Reading the interface between a minibinder and a bacterial VOC domain protein

The target is a bacterial VOC domain-containing protein with this sequence: MATLSRAFTTLLCDDLGRTRAFYEALLELSVRFDSDWFVHLAAADDEGVELGLLLRSSELVPASEREAPASAPRAMAMLSLVVDDVDAIHERLLPRAAELGARVVEAPRDLFYGQRRMLVRDPDGALVDLSSPCAPDPTWMQRVRPLEGGGFCEDPR

The starting design is a helical minibinder of 84 residues: MTREEKYDKMAEDDAAYLAEEWREASDEGKPDVLSKIRQAAYFMKNFGPDSEEMVRRFRERLAEKFKGDPEGLRLVEEVLEKAR

In silico complex, binder last:
Amino acid sequence: MATLSRAFTTLLCDDLGRTRAFYEALLELSVRFDSDWFVHLAAADDEGVELGLLLRSSELVPASEREAPASAPRAMAMLSLVVDDVDAIHERLLPRAAELGARVVEAPRDLFYGQRRMLVRDPDGALVDLSSPCAPDPTWMQRVRPLEGGGFCEDPR
Amino acid sequence: MTREEKYDKMAEDDAAYLAEEWREASDEGKPDVLSKIRQAAYFMKNFGPDSEEMVRRFRERLAEKFKGDPEGLRLVEEVLEKAR
Repeated sequence: MATLSRAFTTLLCDDLGRTRAFYEALLELSVRFDSDWFVHLAAADDEGVELGLLLRSSELVPASEREAPASAPRAMAMLSLVVDDVDAIHERLLPRAAELGARVVEAPRDLFYGQRRMLVRDPDGALVDLSSPCAPDPTWMQRVRPLEGGGFCEDPR
Repeated sequence: MTREEKYDKMAEDDAAYLAEEWREASDEGKPDVLSKIRQAAYFMKNFGPDSEEMVRRFRERLAEKFKGDPEGLRLVEEVLEKAR
């Protein structure tokens, strides 16, 4: 049985900067990760309280969701679940998918940022990202953007 | 690949990439590299209960690559402590 280690909501965003600005205007947040495809926000005093922002036009978003017009029904969020063994989950799910009301959207595959990800629709149609660690592309950090003030922007003042 | 081999390879690849960026960065660009080192350590929380072990391996590989730059190493150690 797989172990769950992190869970957070990931919003599918048309513009990462705009959505980030909305939440930063209302909440005391820290940016823990910034890139051209994903932003990870956490409560300023508790990094276990997290919110992810994923660029909808990213290659990481399924084509049906990435290419859906704004006027069409489309997923606004996914549930991000970090697990120790996504392949074990996939093996348990496949023979029971109909019974569990689930649909595999993308089978487990290694993504450039070091996560092996399966995408699933749960019985209510919610999009779920089940990921476990894998080796990233060696240069994946090229897409990471520096945080304001370097590595120390949140400390010595 | 064994668990140990996987962890060592990930730590080496990230450290090698970031140390190369550090070596090539101007003085004005070095804070950006420190930011990416912090973010790499944050990413290692995806290892759940093994996250501290991953950060330790990453720090060790960075220390090896920075041993000719003691001030750079001091800054790296400080950044990694803040990413805990």

The site combines target strand residues, including Arg6, Arg32, Phe33 and His40, with nearby loops and a stretch running from Pro133 to Cys153. The binder meets it with its first, second and fourth helices. All the structures and binding outcomes here come from computation, and none is an experimental measurement. Each trial alters the best design so far and is compared with it.

What happens with p.Phe43Arg, in the binder's second helix? Predicted binding is essentially unchanged. Phe43 rests against target Tyr113 and Trp140, whereas arginine lies against target Phe33. Its long, flat-tipped side chain can also pair with an aromatic ring, which may make this an even trade. The starting design stays.

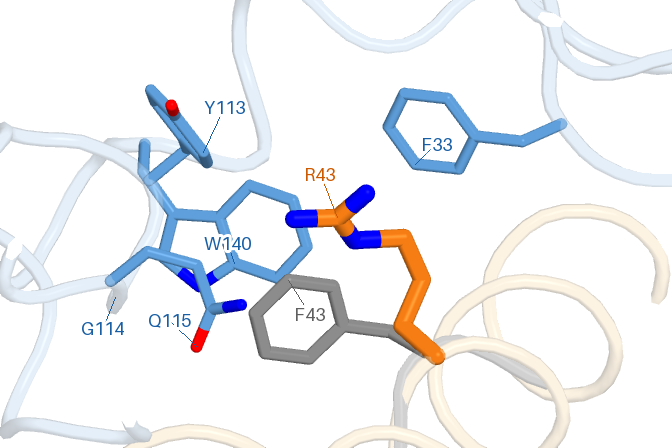
The p.Phe43Arg change near target Phe33, Tyr113 and Trp140, with the old side chain in gray, the new one in orange and target residues in blue. Only one of the repeated predictions is pictured each time, with dashes for its possible hydrogen bonds; a bond that most other predictions lack is treated as absent in the text.

How does p.Tyr17Trp/p.Phe47Ile fare? Predicted binding is weaker. In the first helix, tryptophan keeps the tyrosine's contacts with target Thr139, Met141 and Gln142. At the end of the second, isoleucine still meets target Pro133 and adds Gln115. With more contacts appearing elsewhere, the contacts do not explain the decline. Neither change is kept.

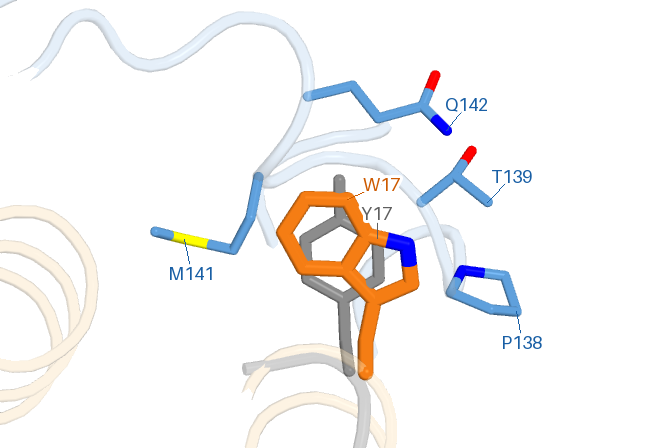
The p.Tyr17Trp change beside target Thr139, Met141 and Gln142.

And p.Met10Val/p.Tyr17Met, both in the first helix? The pair comes out behind in the prediction. Valine holds target Ala135 and Pro136 but loses Cys134, while methionine at 17 retains only target Met141. Thinner coverage of this stretch may be the cost, though contacts also shift elsewhere and the two changes cannot be separated.

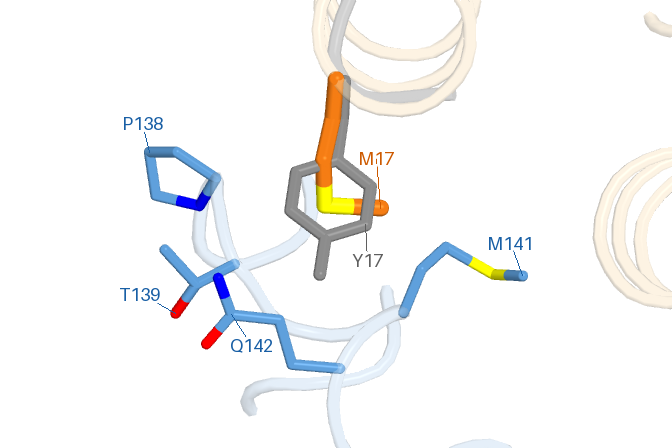
The p.Tyr17Met change with target Thr139, Met141 and Gln142.

What does p.Lys45Arg/p.Glu78Ala do? Predicted binding stays about level, and neither change is adopted. Arginine preserves the lysine's salt bridge to target Glu47 and adds a hydrogen bond to its backbone, but also nears the positive target Arg6, so the effects may cancel. In the fourth helix, alanine touches target Phe152 as the glutamate does.

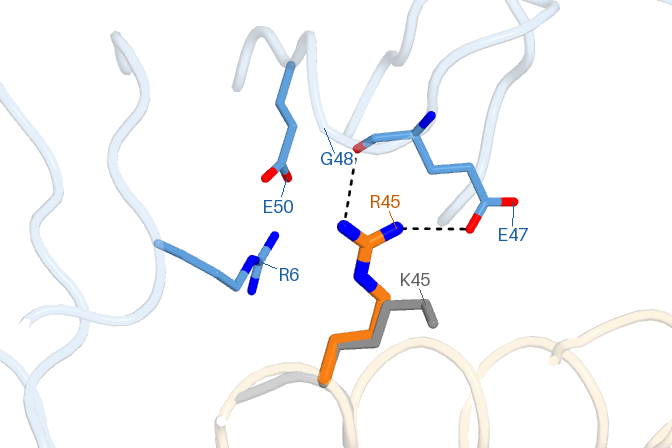
The p.Lys45Arg change among target Arg6, Glu47 and Glu50.

What follows from p.Leu34Gln/p.Ser35Val, in the second helix? Predicted binding is far weaker, and no reliable bound arrangement emerges. Before the changes, binder Leu34 lies on target Phe152, and Ser35 sits against target Pro146 and Gly150 while hydrogen bonding to the Leu147 backbone. Valine has no hydroxyl for that bond, and glutamine is a more polar partner for a ring. Either could be responsible.

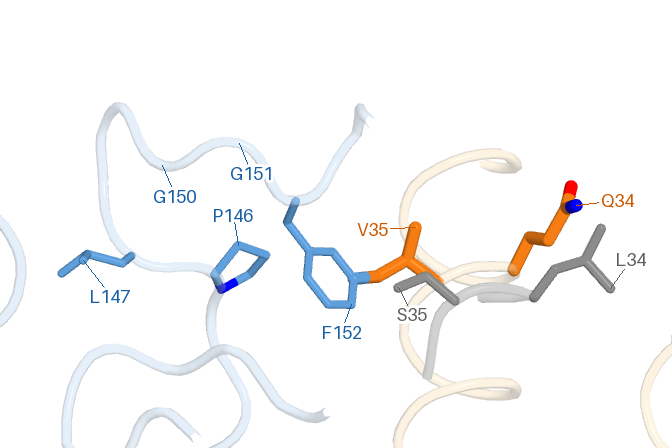
The p.Leu34Gln/p.Ser35Val changes by target Pro146, Leu147 and Phe152.

How about p.Ser35Asp/p.Val79Ile? Predicted binding is greatly reduced, and the binder cannot be placed with confidence. Aspartate brings a charge and, unlike serine, normally cannot donate a hydrogen bond. Isoleucine adds bulk where binder Val79, in the fourth helix, meets target Gly151 and Phe152. Both might disturb the fit against this loop.

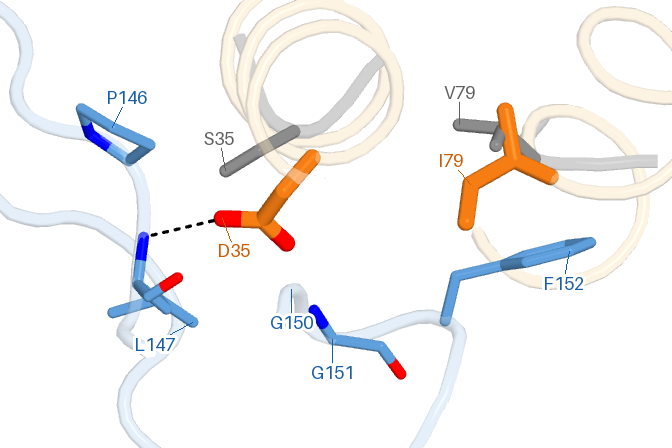
The p.Ser35Asp/p.Val79Ile changes near target Leu147, Gly151 and Phe152.

What is the effect of p.Tyr42Arg alone? Predicted binding is reduced. Binder Tyr42, in the second helix, spans target Arg32 and His40. Arginine loses the histidine and sets its positive charge beside that of Arg32. Repulsion may contribute, as may the loss of a ring that suits both flat side chains.

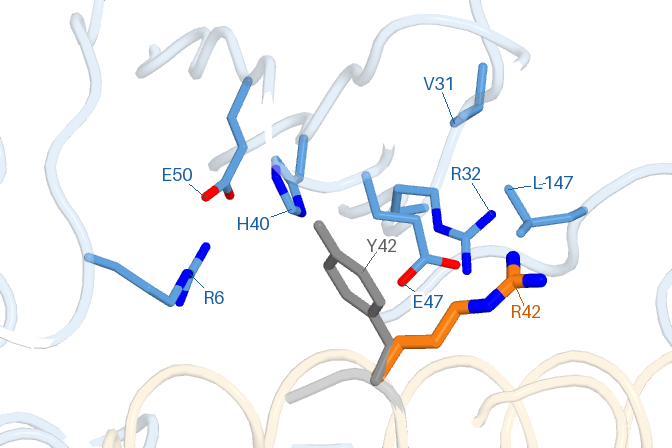
The p.Tyr42Arg change facing target Arg32 and His40.

Where does p.Ser35Phe/p.Asn46Asp land? It comes out far behind in the prediction, with no trustworthy model of the complex. Binder Asn46 hydrogen bonds to target Arg6 and touches Gln115, and aspartate would seem a reasonable neighbour for an arginine. Suspicion falls more on the bulky ring at 35: every replacement of that serine accompanies the same collapse, although none is tested alone.

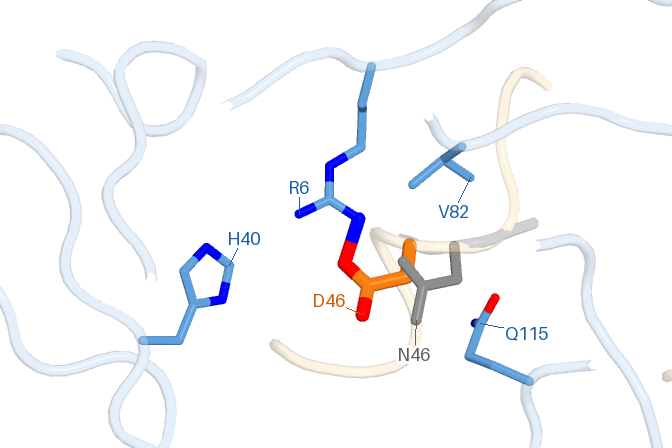
The p.Asn46Asp change near target Arg6 and Gln115.

What about p.Asn46Tyr, late in the second helix? Predicted binding is much the same. Tyrosine gives up the hydrogen bond to target Arg6, keeps Gln115 and reaches target Phe8 and Val82. Nonpolar packing appears to make up for the lost polar bond, and the starting design remains the best design so far.

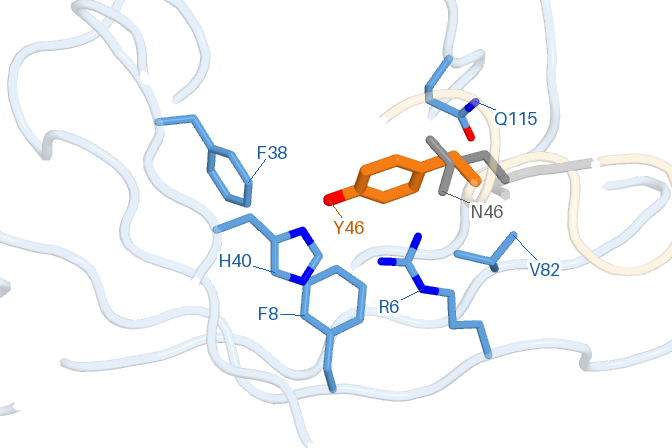
The p.Asn46Tyr change with target Arg6, Phe8, Val82 and Gln115.

What comes of p.Tyr42Asp/p.Leu75Val? Predicted binding is weaker. Aspartate forms a salt bridge with target Arg32, but loses His40 and approaches the negative target Glu47. In the fourth helix, valine fails to hold the leucine's contact with target Phe152, and binder Lys82 slips off that ring too. The salt bridge apparently cannot offset these costs.

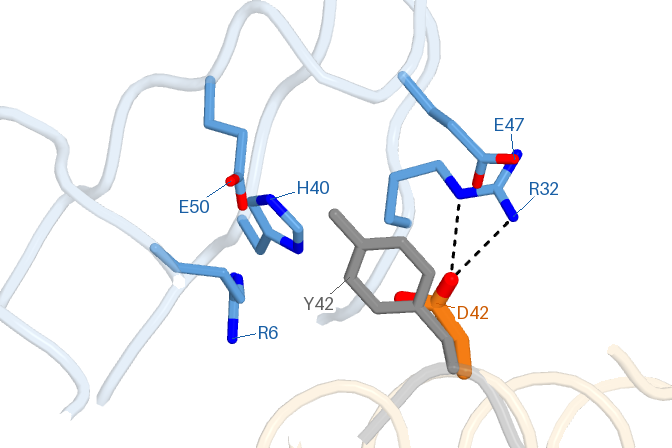
The p.Tyr42Asp change among target Arg32, His40 and Glu47.

How does the design respond to p.Tyr42Val/p.Leu75Phe? Predicted binding is reduced. Phenylalanine at 75 maintains contact with target Phe152, while valine at 42 touches target Arg32 but not His40. Positive, negative and nonpolar replacements of Tyr42 all miss that histidine, suggesting that the ring's reach matters, though only arginine is tested alone.

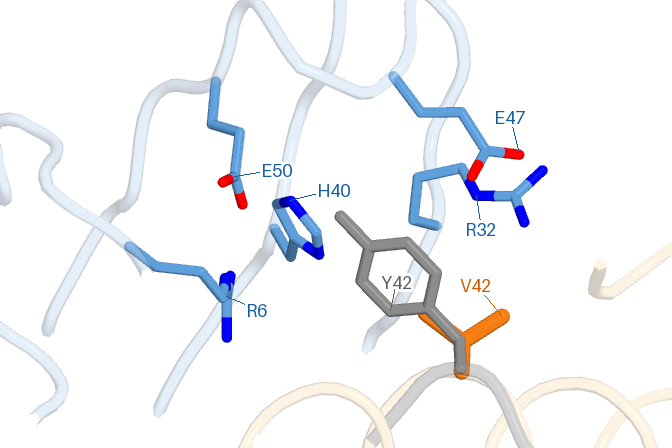
The p.Tyr42Val change opposite target Arg32 and His40.

What does p.Phe43Trp bring? Predicted binding is stronger. Tryptophan keeps target Tyr113 and Trp140, extends to target Phe33, Trp37 and Phe38, and hydrogen bonds to the Tyr113 backbone. Binder Phe47 also shifts from target Pro133 to Arg6 and Phe8. The larger ring probably fills this aromatic pocket more fully, with an NH donor that phenylalanine lacks. This becomes the best design so far.

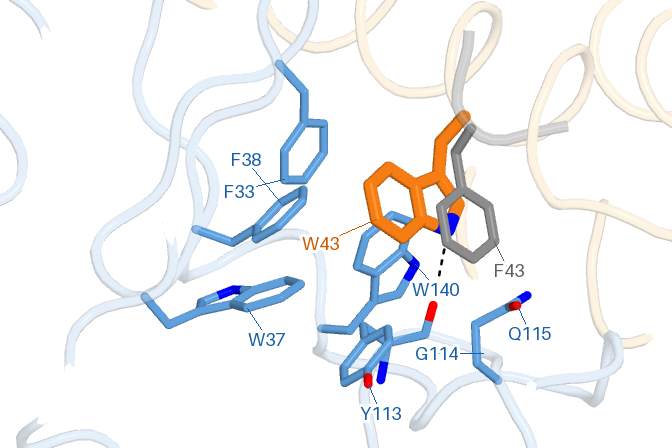
The p.Phe43Trp change amid target Phe33, Trp37, Phe38, Tyr113 and Trp140.

With Trp43 in place, what does p.Asn46Leu do? Predicted binding is about unchanged, and the change is set aside. Leucine still leans on target Arg6 but drops the asparagine's hydrogen bonds to it. Together with the tyrosine result, this suggests that position 46 can do without those bonds.

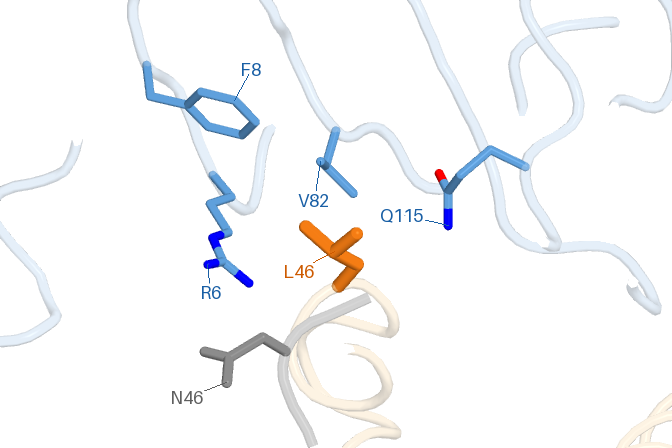
The p.Asn46Leu change beside target Arg6 and Phe8.

What is the result of p.Met10Ala/p.Arg38Leu? Predicted binding is improved, and both changes are carried forward. Alanine keeps target Pro136 but loses Ala135, while binder Tyr7 gains target Cys134. In the second helix, leucine trades the arginine's hydrogen bond to the target Gly151 backbone for packing on Phe152. Removing a positive charge near target Arg32 may help, but neither change can claim the credit alone. Binder Tyr42 loses target His40 here, so that contact is not indispensable.

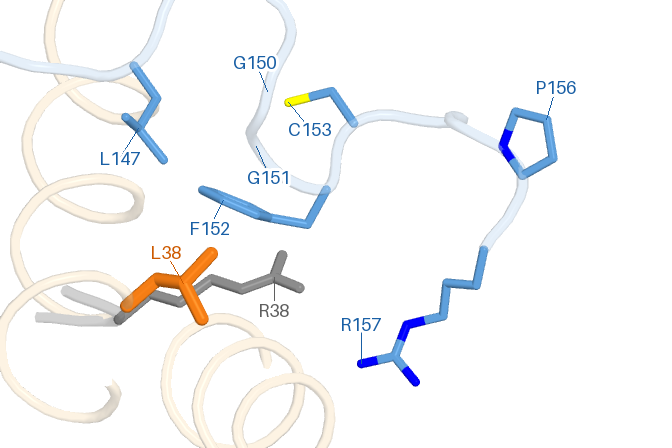
The p.Arg38Leu change near target Leu147, Gly151 and Phe152.

How does p.Tyr17Gln/p.Asp32Lys compare? It comes out behind in the prediction. Glutamine loses the tyrosine's contact with target Met141 and only grazes Gln142. Early in the second helix, lysine touches target Pro146 just as the aspartate does. The lost packing at 17 is the more visible explanation, although the charge reversal could also matter.

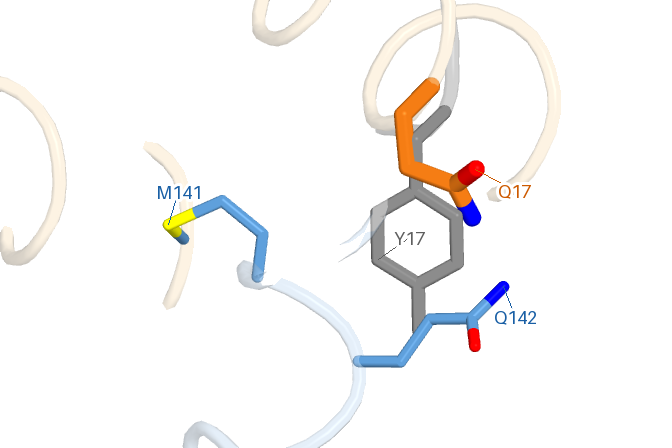
The p.Tyr17Gln change next to target Met141 and Gln142.

What happens with p.Asp13Trp/p.Gln39Lys? Predicted binding is far weaker, with no dependable placement of the binder. Binder Asp13, in the first helix, touches target Pro138. Gln39, in the second, nestles among target Phe33, Val144 and Leu147 and hydrogen bonds to the backbones of Asp34 and Arg145. Lysine cannot both donate and accept as an amide does, and would put a charge among nonpolar groups. That is a plausible cause, though tryptophan's bulk cannot be excluded.

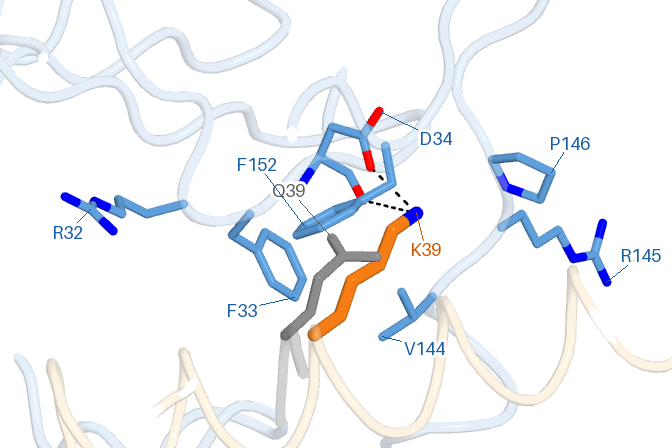
The p.Gln39Lys change among target Phe33, Asp34, Val144 and Arg145.

And p.Tyr17Val/p.Lys82Tyr? Predicted binding is greatly reduced. Valine leaves target Met141 and Gln142 and touches Thr139 instead. In the fourth helix, tyrosine keeps the lysine's contact with target Phe152 and adds Cys153. Lost coverage at 17 may contribute, but the contacts do not account for so large a drop.

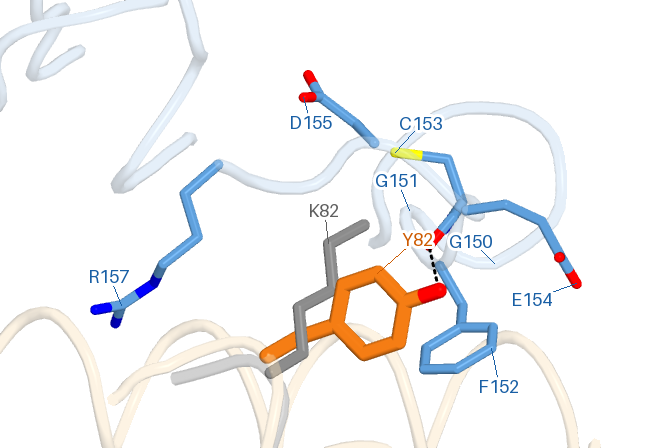
The p.Lys82Tyr change by target Phe152 and Cys153.

What does p.Leu38Tyr/p.Asn46Arg do? The pair comes out ahead in the prediction, and both changes are kept. Tyrosine retains target Phe152, adds Leu147, and both packs against and hydrogen bonds to target Arg32. Arginine keeps the backbone hydrogen bond to target Arg6 and forms salt bridges with Glu47 and Glu50, which may outweigh its nearness to Arg6's charge. Binder Tyr42 also regains target His40. Both changes look useful, but their shares are unknown.

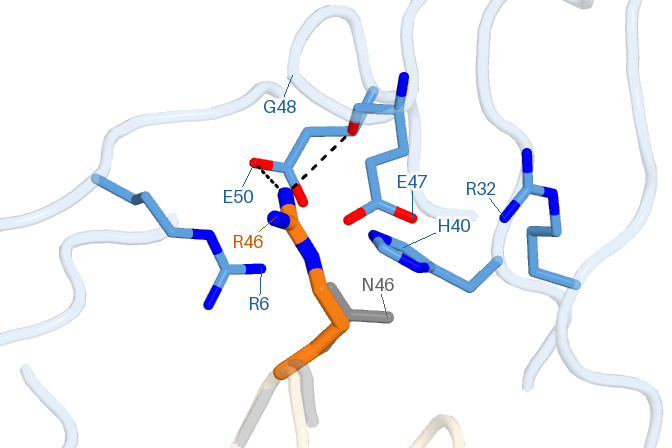
The p.Asn46Arg change among target Arg6, Glu47 and Glu50.

This design is the best overall, with far stronger predicted binding than the start and a confidently modelled interface. Relative to the start, it carries p.Met10Ala/p.Arg38Tyr/p.Phe43Trp/p.Asn46Arg.

Its sequence is: MTREEKYDKAAEDDAAYLAEEWREASDEGKPDVLSKIYQAAYWMKRFGPDSEEMVRRFRERLAEKFKGDPEGLRLVEEVLEKAR

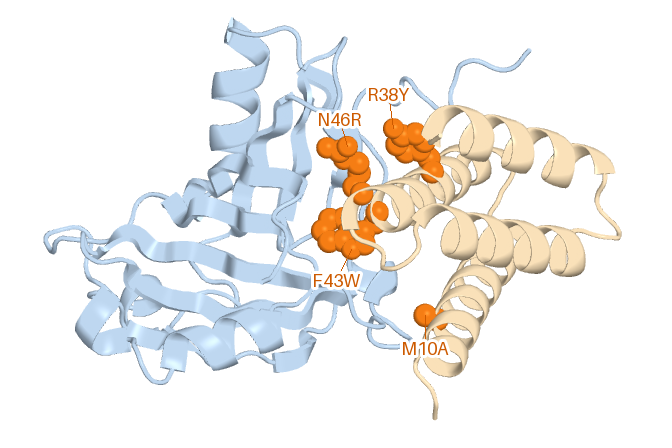
The whole final complex, with the target in pale blue, the binder in pale orange and side chains that differ from the start as orange spheres.

For this target, the predictions favor an interface carried by the binder's second helix. The clearest preference is tryptophan at 43, which fills the target's aromatic pocket and bonds to the Tyr113 backbone. They favor tyrosine at 42, across target Arg32 and His40, and tyrosine at 38, between target Arg32 and Phe152, combined with arginine at 46 reaching target Glu47 and Glu50. Position 46 also tolerates tyrosine or leucine, and a positive side chain at 45 pairs with target Glu47.

On evidence from paired changes, the predictions also favor keeping a small hydroxyl at binder position 35 and a neutral amide at 39, both bonded to target backbone, along with tyrosine at 17 over target Met141 and Gln142. Position 10 can be as small as alanine. The things to avoid are bulk or charge at 35, lysine at 39, and giving up the tyrosine at 17 or 42. An added contact or salt bridge does not by itself assure stronger predicted binding.